Designing an antibody Fv against a bacterial TUDOR domain protein

The target is the bacterial Hypervirulence associated protein TUDOR domain-containing protein: MAQKFQKNQYVRWNYGSGTAKGQIKESYKQKVTKTIKGNEVTRNASDDEPAYLIEQEDGDEVLKSESELSDA

The starting Fv, with each chain numbered sequentially: VH: EVQLVQSGAEVKKPGASVKVSCKASGYTETSNLFHWVRQAPGQGLEWIGGINIYKGKTYYRRKFQGRVTMTADTSTSTVYMELSSLRSEDTAVYYCARKGYPTPDVPEETWYWGQGTLVTVSS VL: DVQVTQSPSSLSASVGDRVTITCRSSQSLRIGSGFNLLSWYLHKPGKAPQLLIYDASNRASGVPDRFSGSGSGTDFTLTISSLQPEDFATYYCLQFIRYRLTFGQGTKVEIK

Predicted complex (target, then binder):
């Protein structure tokens, strides 16, 4: 298992000088496209670079590649 | 700019219901979770509940479970809170609020508040 | 439901005083090793609440250095090192976790 993060694990990501956080809900090891707030978001996931669907404290979701994430 | 504009003040009798609206306008990165908070005279802020308009899910504080209903009209970006079986202690200013997500220039979570709606319950 | 207890409920102070306000949560607000989901707000009548401190200890943009936050887990403190005339207000601790906002009951800081 090369996957760095597990389901329900809290992670964080940077947005400029700020950070956001959420919980892993799903992971993907192949190209994935999700509709997030009415916009399509694509990540070119692979075994070496998984992508994750993450739920924030407000229930909103984001899609991020493993390299965009850190442990919370 | 993000704005939350609420419906006007209401006067109700005990036992009635009230429905307050909150219309969101403007563009920015904001949460789909709208909160309702109230402040009775001389009291602190009290969370009533919220609705995530993208997921369609509602979350109510236990104290209000059974008396509150929150709905949304996503086509107009408007959320509603209906409080039933009103009592005099429900007299308060009711606020809607929603979070803005961090941006490159502002690392903290910003909160946008409606102007408030006074609901008076009197016999 | 998570409960948050704030103390004191009110206090009187003079300009220049050091003020300390505490907030205790019935459940830990810590996420991972880096986040404590507690914020401090200032509220004046007729105005929207103003964010002072987020994630327990980080000052929001534009907030003066005299405001500091500390604590972790269940116990949190807001300190105003030297009270200014504009600081007379009601202060709330606030948590936002799993869709829910929970406010402390507020601390009214009044001029002596």
């Amino acid at each position: 298992m090369a996957q760095k993060f597990q389901k329900n694990q809290y992670v964080r990501w940077n947005y400029g000088s700020g950070t956001a956080k959420g919980q892993i809900k799903e992971s993907y090891k192949q190209k994935v496209t999700k509709t997030i707030k009415g916009n399509e978001v694509t990540r070119n996931a692979s075994d070496d670079e998984p992508a994750y669907l993450i739920e924030q404290e407000d229930g909103d979701e984001v899609l991020k590649s493993e390299s965009e994430l850190s442990d919370a | 700019e993000v704005q939350l504009v609420q419906s006007g003040a209401e006067v109700k009798k005990p036992g009635a219901s009230v429905k307050v609206s909150c219309k969101a306008s403007g563009y920015t990165e904001t949460s789909n979770l709208f909160h309702w908070v109230r402040q009775a005279p001389g009291q602190g802020l009290e969370w009533i509940g919220g609705i995530n308009i993208y997921k369609g899910k509602t979350y109510y504080r236990r104290k209000f479970q059974g008396r509150v209903t929150m709905t949304a009209d996503t086509s107009t970006s408007t959320v509603y809170m209906e409080l039933s079986s009103l009592r005099s202690e429900d007299t308060a200013v009711y606020y809607c609020a929603r979070k803005g997500y961090p941006t490159p220039d502002v690392p903290e979570e910003t909160w946008y508040w409606g102007q408030g709606t006074l609901v008076t319950v009197s016999s | 439901d998570v409960q948050v207890t704030q103390s004191p409920s009110s206090l009187s102070a003079s300009v220049g005083d050091r003020v300390t306000i505490t907030c205790r949560s019935s459940q830990s607000l810590r996420i991972g090793s880096g986040f404590n989901l507690l914020s401090w707000y200032l509220h004046k009548p007729g105005k929207a609440p103003q964010l002072l401190i987020y994630d327990a200890s980080n000052r929001a943009s534009g907030v003066p250095d005299r405001f500091s936050g500390s604590g972790s887990g269940t116990d949190f403190t807001l300190t105003i090192s030297s009270l200014q005339p504009e600081d007379f207000a009601t202060y709330y601790c606030l948590q936002f976790i799993r869709y829910r906002l929970t406010f402390g009951q507020g601390t009214k800081v009044e001029i002596k």

Every structure and binding outcome here comes from computation, not measurement.

What happens if we change heavy-chain leucine 33 to isoleucine, heavy-chain tyrosine 54 to arginine and light-chain glycine 34 to alanine?

Prediction: Modelled binding is weaker. In the parent sequence, our best so far, these residues touch target Asp58, Thr35 and Lys37, and Ala72, respectively. The mutant cannot be placed reliably, so the cause is unclear.

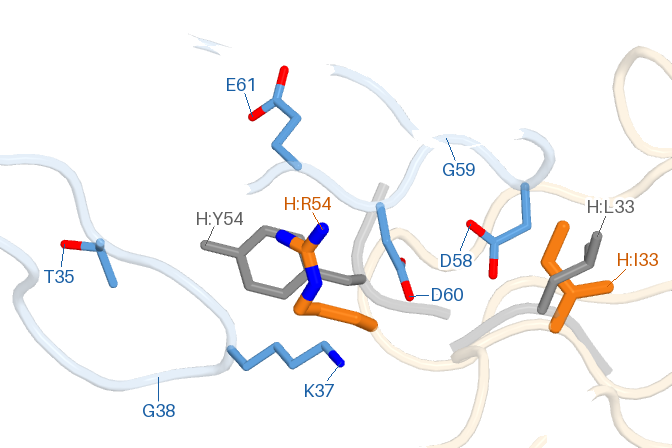
Heavy-chain tyrosine 54 to arginine and leucine 33 to isoleucine near target Lys37 and Asp58, with old side chains gray, new ones orange and target residues blue. Here and below, any dashes link polar atoms that lie close in one sampled model; the text follows the consensus of the predictions, so the two can differ.

What about heavy-chain leucine 33 to isoleucine with light-chain serine 33 to glycine and light-chain tyrosine 99 to phenylalanine?

Prediction: The combination is predicted to be very harmful. Phenylalanine lacks the hydroxyl that probably bonds light-chain Tyr99 to target Glu55, but without a dependable structure we cannot see what changes.

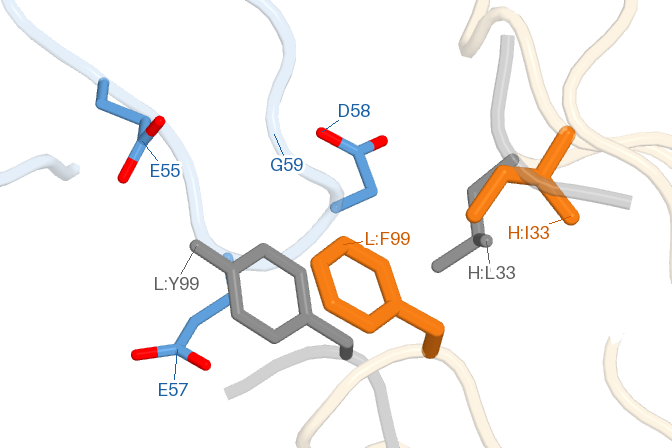
Light-chain tyrosine 99 to phenylalanine and heavy-chain leucine 33 to isoleucine, near target Glu55 and Asp58.

And heavy-chain leucine 33 to valine, alone?

Prediction: This swap is predicted to be deleterious. Leucine rests against target Asp58. The shorter valine, branched nearer the backbone, may fit less well, though its placement is uncertain.

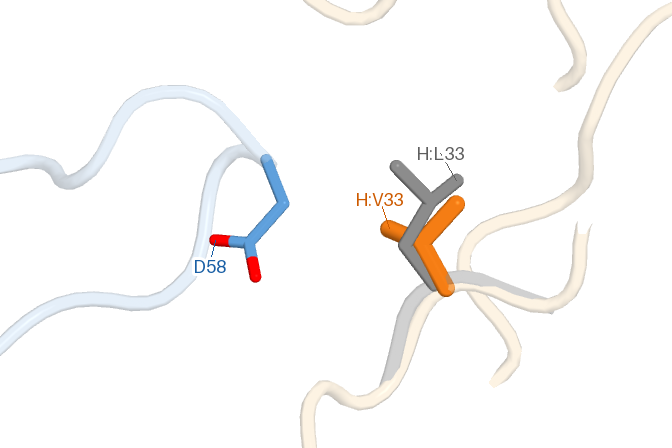
Heavy-chain leucine 33 to valine, beside target Asp58.

What does light-chain glycine 34 to tryptophan do?

Prediction: It is predicted to be helpful, and joins the parent sequence. Glycine's backbone hydrogen bond to target Ala72 gives way to a ring lying against target Arg12. Aromatic faces suit arginine's flat, charged tip, which may outweigh the packing the heavy chain loses at target Tyr15 and Asp58.

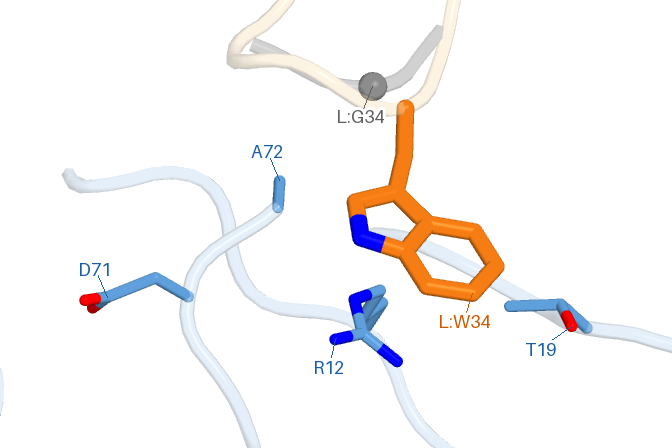
Light-chain glycine 34 to tryptophan, near target Arg12 and Ala72.

How do heavy-chain threonine 103 to serine, heavy-chain glutamate 108 to histidine and light-chain tyrosine 99 to lysine fare together?

Prediction: They are predicted to be beneficial, and all are kept. Light-chain Lys99 replaces tyrosine's hydrogen bonds to target Glu55 and Glu57 with a salt bridge to Glu55. Heavy-chain Ser103 loses threonine's backbone bond to target Ser17, while position 108 makes no lasting contact either way. Elsewhere, heavy-chain Asn52 loses its hydrogen bonds, but heavy-chain Lys99 gains a salt bridge to target Glu57. Better charge pairing with this acidic patch is a plausible reason, though no swap is isolated.

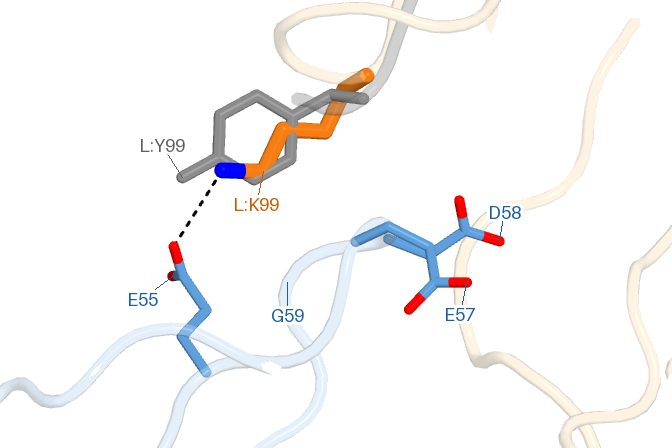
Light-chain tyrosine 99 to lysine, near target Glu55 and Asp58.

Suppose we change heavy-chain tyrosine 101 to lysine, light-chain tryptophan 34 to glycine and light-chain phenylalanine 96 to leucine?

Prediction: Computed binding is much weaker. The lysine forms salt bridges with target Asp58 and Asp60, but loses tyrosine's packing against Gln56 and Glu57 and approaches the positive target Lys37. The smaller light-chain residues only graze target Arg12, Ala72 and Glu57, where the rings fit closely.

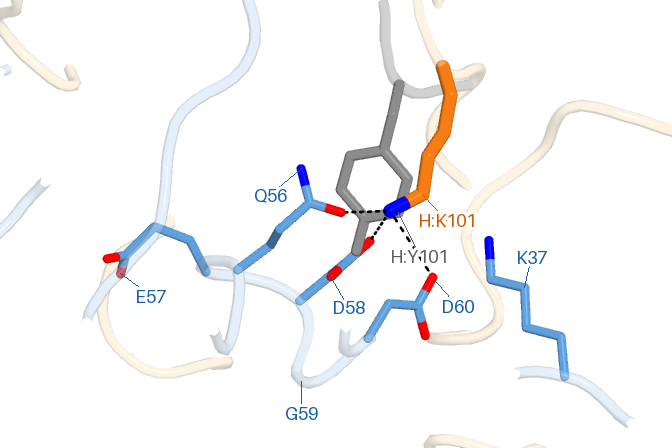
Heavy-chain tyrosine 101 to lysine, among target Lys37, Asp58 and Asp60.

What if the only swap is heavy-chain tyrosine 101 to arginine?

Prediction: It is predicted to be harmful. Arginine also pairs with target Asp58 and Asp60, yet the ring's packing disappears, its charge sits near target Lys37, and heavy-chain Thr30 loses its bond to that lysine. The new salt bridges apparently do not repay these costs.

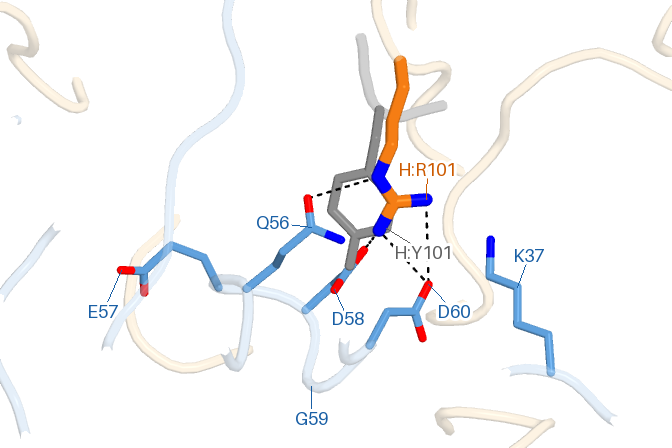
Heavy-chain tyrosine 101 to arginine, among target Lys37, Asp58 and Asp60.

What follows from heavy-chain glutamate 29 to tyrosine, light-chain phenylalanine 96 to leucine and light-chain arginine 100 to proline?

Prediction: Modelled binding is stronger, and this mutant becomes the parent sequence. Direct contacts explain little: heavy-chain position 29 still only brushes target Lys37, light-chain position 100 still lacks a steady partner, and light-chain Leu96 gives up packing against target Glu57 and Asp58. The benefit may be indirect, since heavy-chain Lys99 gains a salt bridge to target Asp58 and heavy-chain Asn52 bonds to its backbone, although light-chain Lys99 lets go of target Glu55.

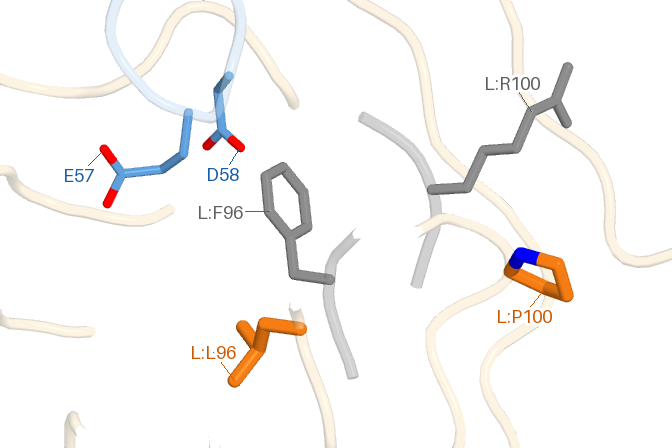
Light-chain phenylalanine 96 to leucine and arginine 100 to proline, with target Glu57 and Asp58.

Now, what of heavy-chain tyrosine 29 to tryptophan, heavy-chain proline 107 to phenylalanine and light-chain lysine 99 to tyrosine?

Prediction: These swaps are predicted to be strongly deleterious. Heavy-chain Pro107 lies against target Tyr15 and shares a backbone hydrogen bond with target Gly18, whereas phenylalanine merely leans on Gly18. The tryptophan scarcely reaches Tyr15, and the restored tyrosine bonds to the backbone of target Glu57. Losing proline's hold on the loop shape may contribute.

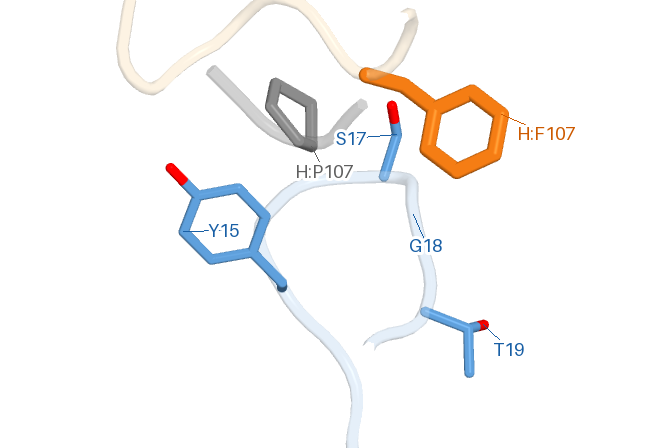
Heavy-chain proline 107 to phenylalanine, near target Tyr15 and Gly18.

What would you expect from heavy-chain lysine 99 to valine, light-chain leucine 37 to tyrosine and light-chain aspartate 55 to proline?

Prediction: Binding is predicted to be far weaker. No trustworthy structure emerges, but valine cannot keep lysine's salt bridges to target Glu57 and Asp58, nor proline the aspartate's bridge to target Lys21. The replaced leucine also rests against Lys21.

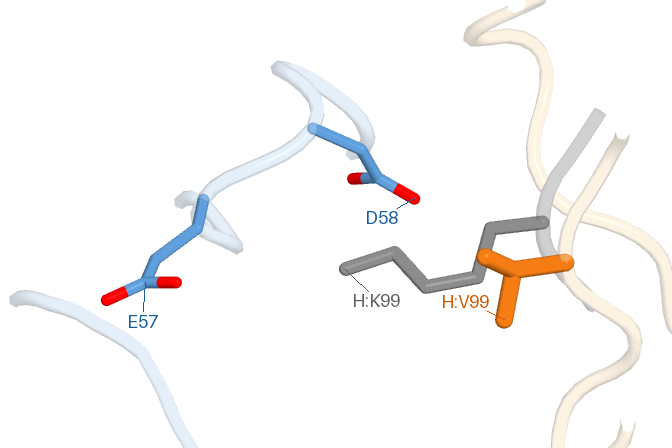
Heavy-chain lysine 99 to valine, near target Glu57 and Asp58.

Within the heavy chain, how about threonine 30 to arginine, serine 31 to aspartate and lysine 55 to phenylalanine?

Prediction: This set is predicted to be very harmful. Arginine retains the backbone bond to target Lys37. Aspartate, however, trades serine's hydrogen bond to target Asp58 for a negative charge beside target Asp60, and phenylalanine loses the salt bridge to target Glu55. Both probably worsen the match to this acidic surface.

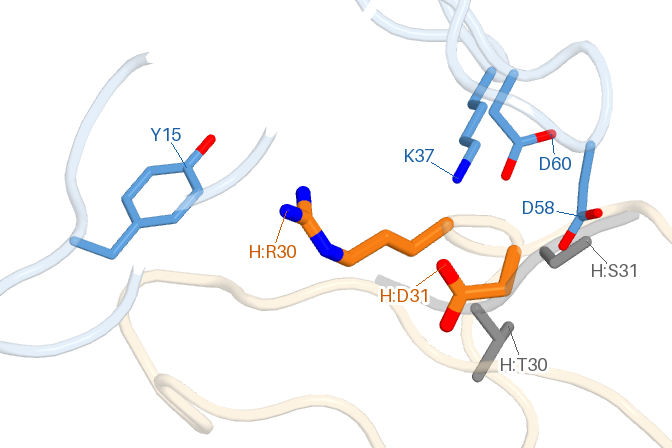
Heavy-chain serine 31 to aspartate and threonine 30 to arginine, near target Lys37, Asp58 and Asp60.

What does heavy-chain leucine 33 to isoleucine do by itself?

Prediction: It is predicted to be strongly deleterious. Like leucine, isoleucine sits against target Asp58, but heavy-chain Lys99 and Tyr101 lose their bonds to that residue. Since valine also fares poorly, branching next to the backbone may disturb the neighbours here.

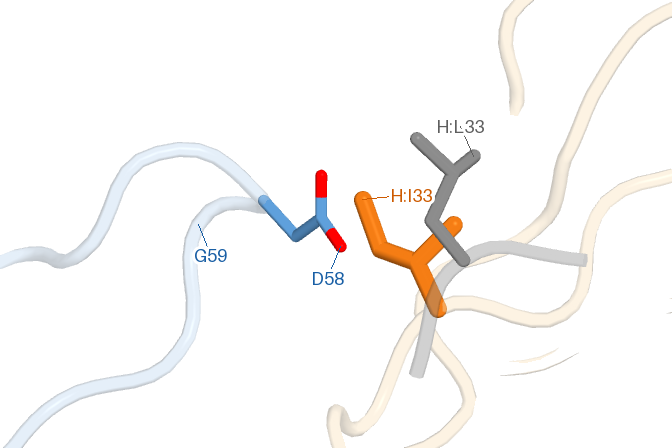
Heavy-chain leucine 33 to isoleucine, beside target Asp58 and Gly59.

Where do heavy-chain lysine 99 to alanine, heavy-chain serine 103 to proline and light-chain serine 33 to alanine take us?

Prediction: Computed binding is much weaker. The lysine's salt bridges to target Glu57 and Asp58 are impossible for alanine. In the parent sequence, heavy-chain Ser103 only skims target Tyr15, and light-chain Ser33 bonds to target Ala72 through its backbone. The lost charge is a reasonable suspect, but the mutant's position is too uncertain to tell.

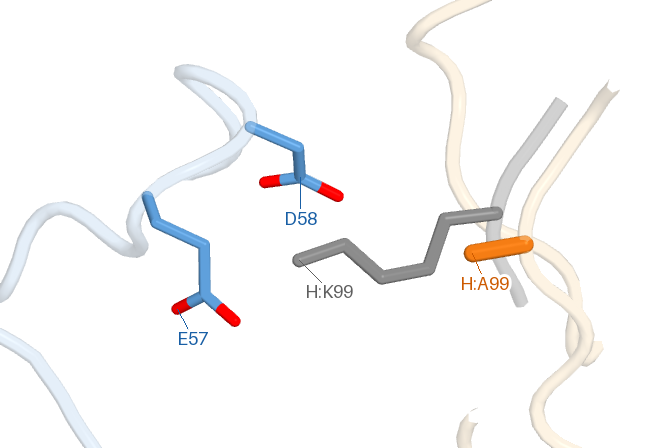
Heavy-chain lysine 99 to alanine, near target Glu57 and Asp58.

How does heavy-chain tyrosine 101 to alanine fare?

Prediction: The swap is predicted to be very harmful. Tyrosine presses against target Gln56, Glu57 and Asp60 and hydrogen-bonds to Asp60 and the Asp58 backbone, while alanine holds none of them. No charge is introduced, which suggests that the ring and its hydroxyl matter in themselves.

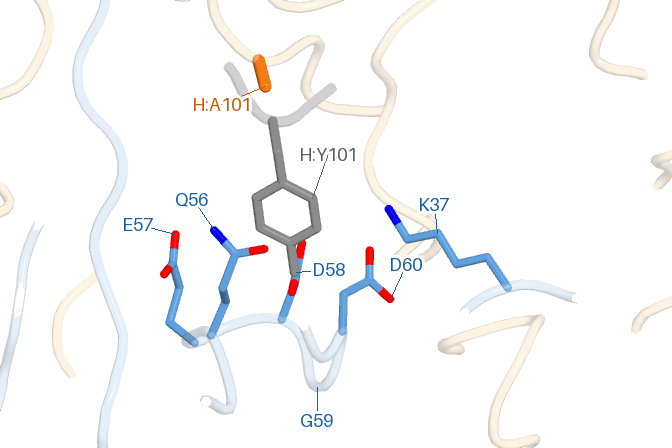
Heavy-chain tyrosine 101 to alanine, facing target Gln56 through Asp60.

What if we combine heavy-chain asparagine 32 to tyrosine, heavy-chain proline 104 to glutamate and light-chain tryptophan 34 to glycine?

Prediction: Modelled binding is far weaker. In the parent sequence, the asparagine hydrogen-bonds to target Asp60, the proline meets target Tyr15, and the tryptophan covers target Arg12 and Ala72. All are at risk, but the mutant yields no reliable complex to show which matters most.

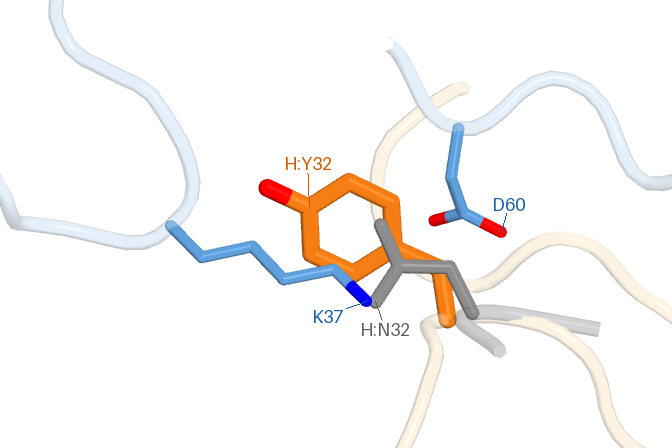
Heavy-chain asparagine 32 to tyrosine, overlaid on the parent's pose near target Lys37 and Asp60.

And what comes of heavy-chain serine 31 to leucine, heavy-chain tyrosine 101 to lysine and light-chain leucine 37 to valine?

Prediction: Together they are predicted to be strongly deleterious. Lysine again bridges to target Asp58 and Asp60 while sitting near target Lys37. Heavy-chain Leu31 loses serine's hydrogen bond to Asp58, and the shorter light-chain Val37 hardly reaches target Lys21. Repulsion and lost fit may both contribute.

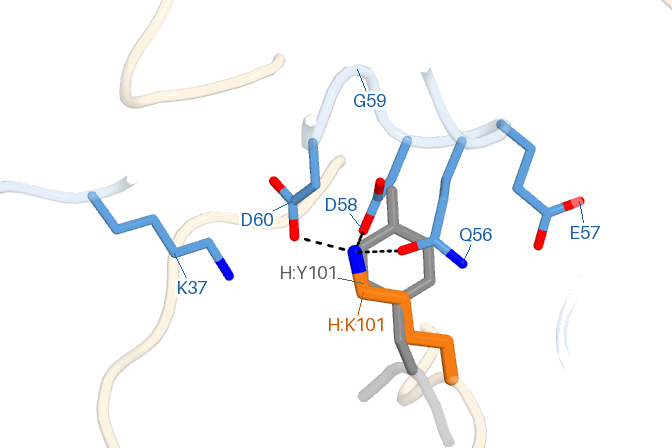
Heavy-chain tyrosine 101 to lysine, among target Lys37, Gln56, Asp58 and Asp60.

The best design carries heavy-chain Tyr29, Ser103 and His108 with light-chain Trp34, Leu96, Lys99 and Pro100. Its predicted binding is far stronger than at the start, with moderate confidence in the modelled interface. Its sequence is: VH: EVQLVQSGAEVKKPGASVKVSCKASGYTYTSNLFHWVRQAPGQGLEWIGGINIYKGKTYYRRKFQGRVTMTADTSTSTVYMELSSLRSEDTAVYYCARKGYPSPDVPHETWYWGQGTLVTVSS VL: DVQVTQSPSSLSASVGDRVTITCRSSQSLRIGSWFNLLSWYLHKPGKAPQLLIYDASNRASGVPDRFSGSGSGTDFTLTISSLQPEDFATYYCLQLIRKPLTFGQGTKVEIK

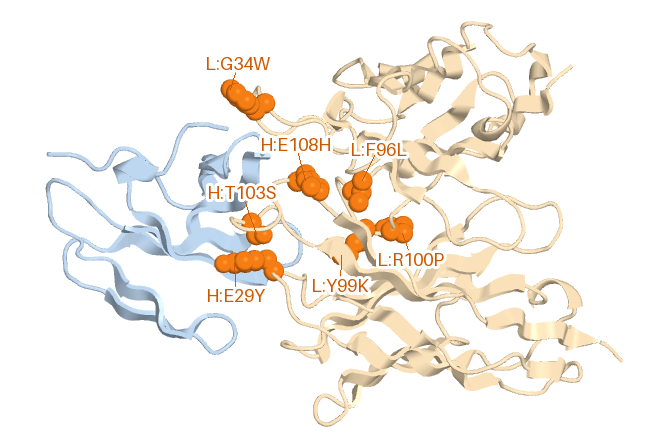
The final complex, with the target pale blue, the binder pale orange and changed side chains as orange spheres.

What, then, does this target want? The predictions favor a close fit around its acidic stretch from Glu55 to Asp60. Single swaps support an aromatic, hydrogen-bonding tyrosine at heavy-chain 101 and leucine at heavy-chain 33. Contacts and combined swaps suggest positive heavy-chain Lys55 and Lys99 for salt bridges, and small, polar heavy-chain Ser31 and Asn32 for hydrogen bonds.

Beyond that patch, the predictions favor a large ring at light-chain 34 against target Arg12, the only gain traced to a single swap. With less direct evidence, they also favor keeping heavy-chain Pro104 and Pro107 against target Tyr15, and light-chain Leu37 and Asp55 beside target Lys21.

They disfavor valine or isoleucine at heavy-chain 33, a tiny or positive residue at heavy-chain 101, and probably an acid at heavy-chain 31. Even on an acidic surface, positive charge seems useful only where it spares good packing and stays clear of target Lys37.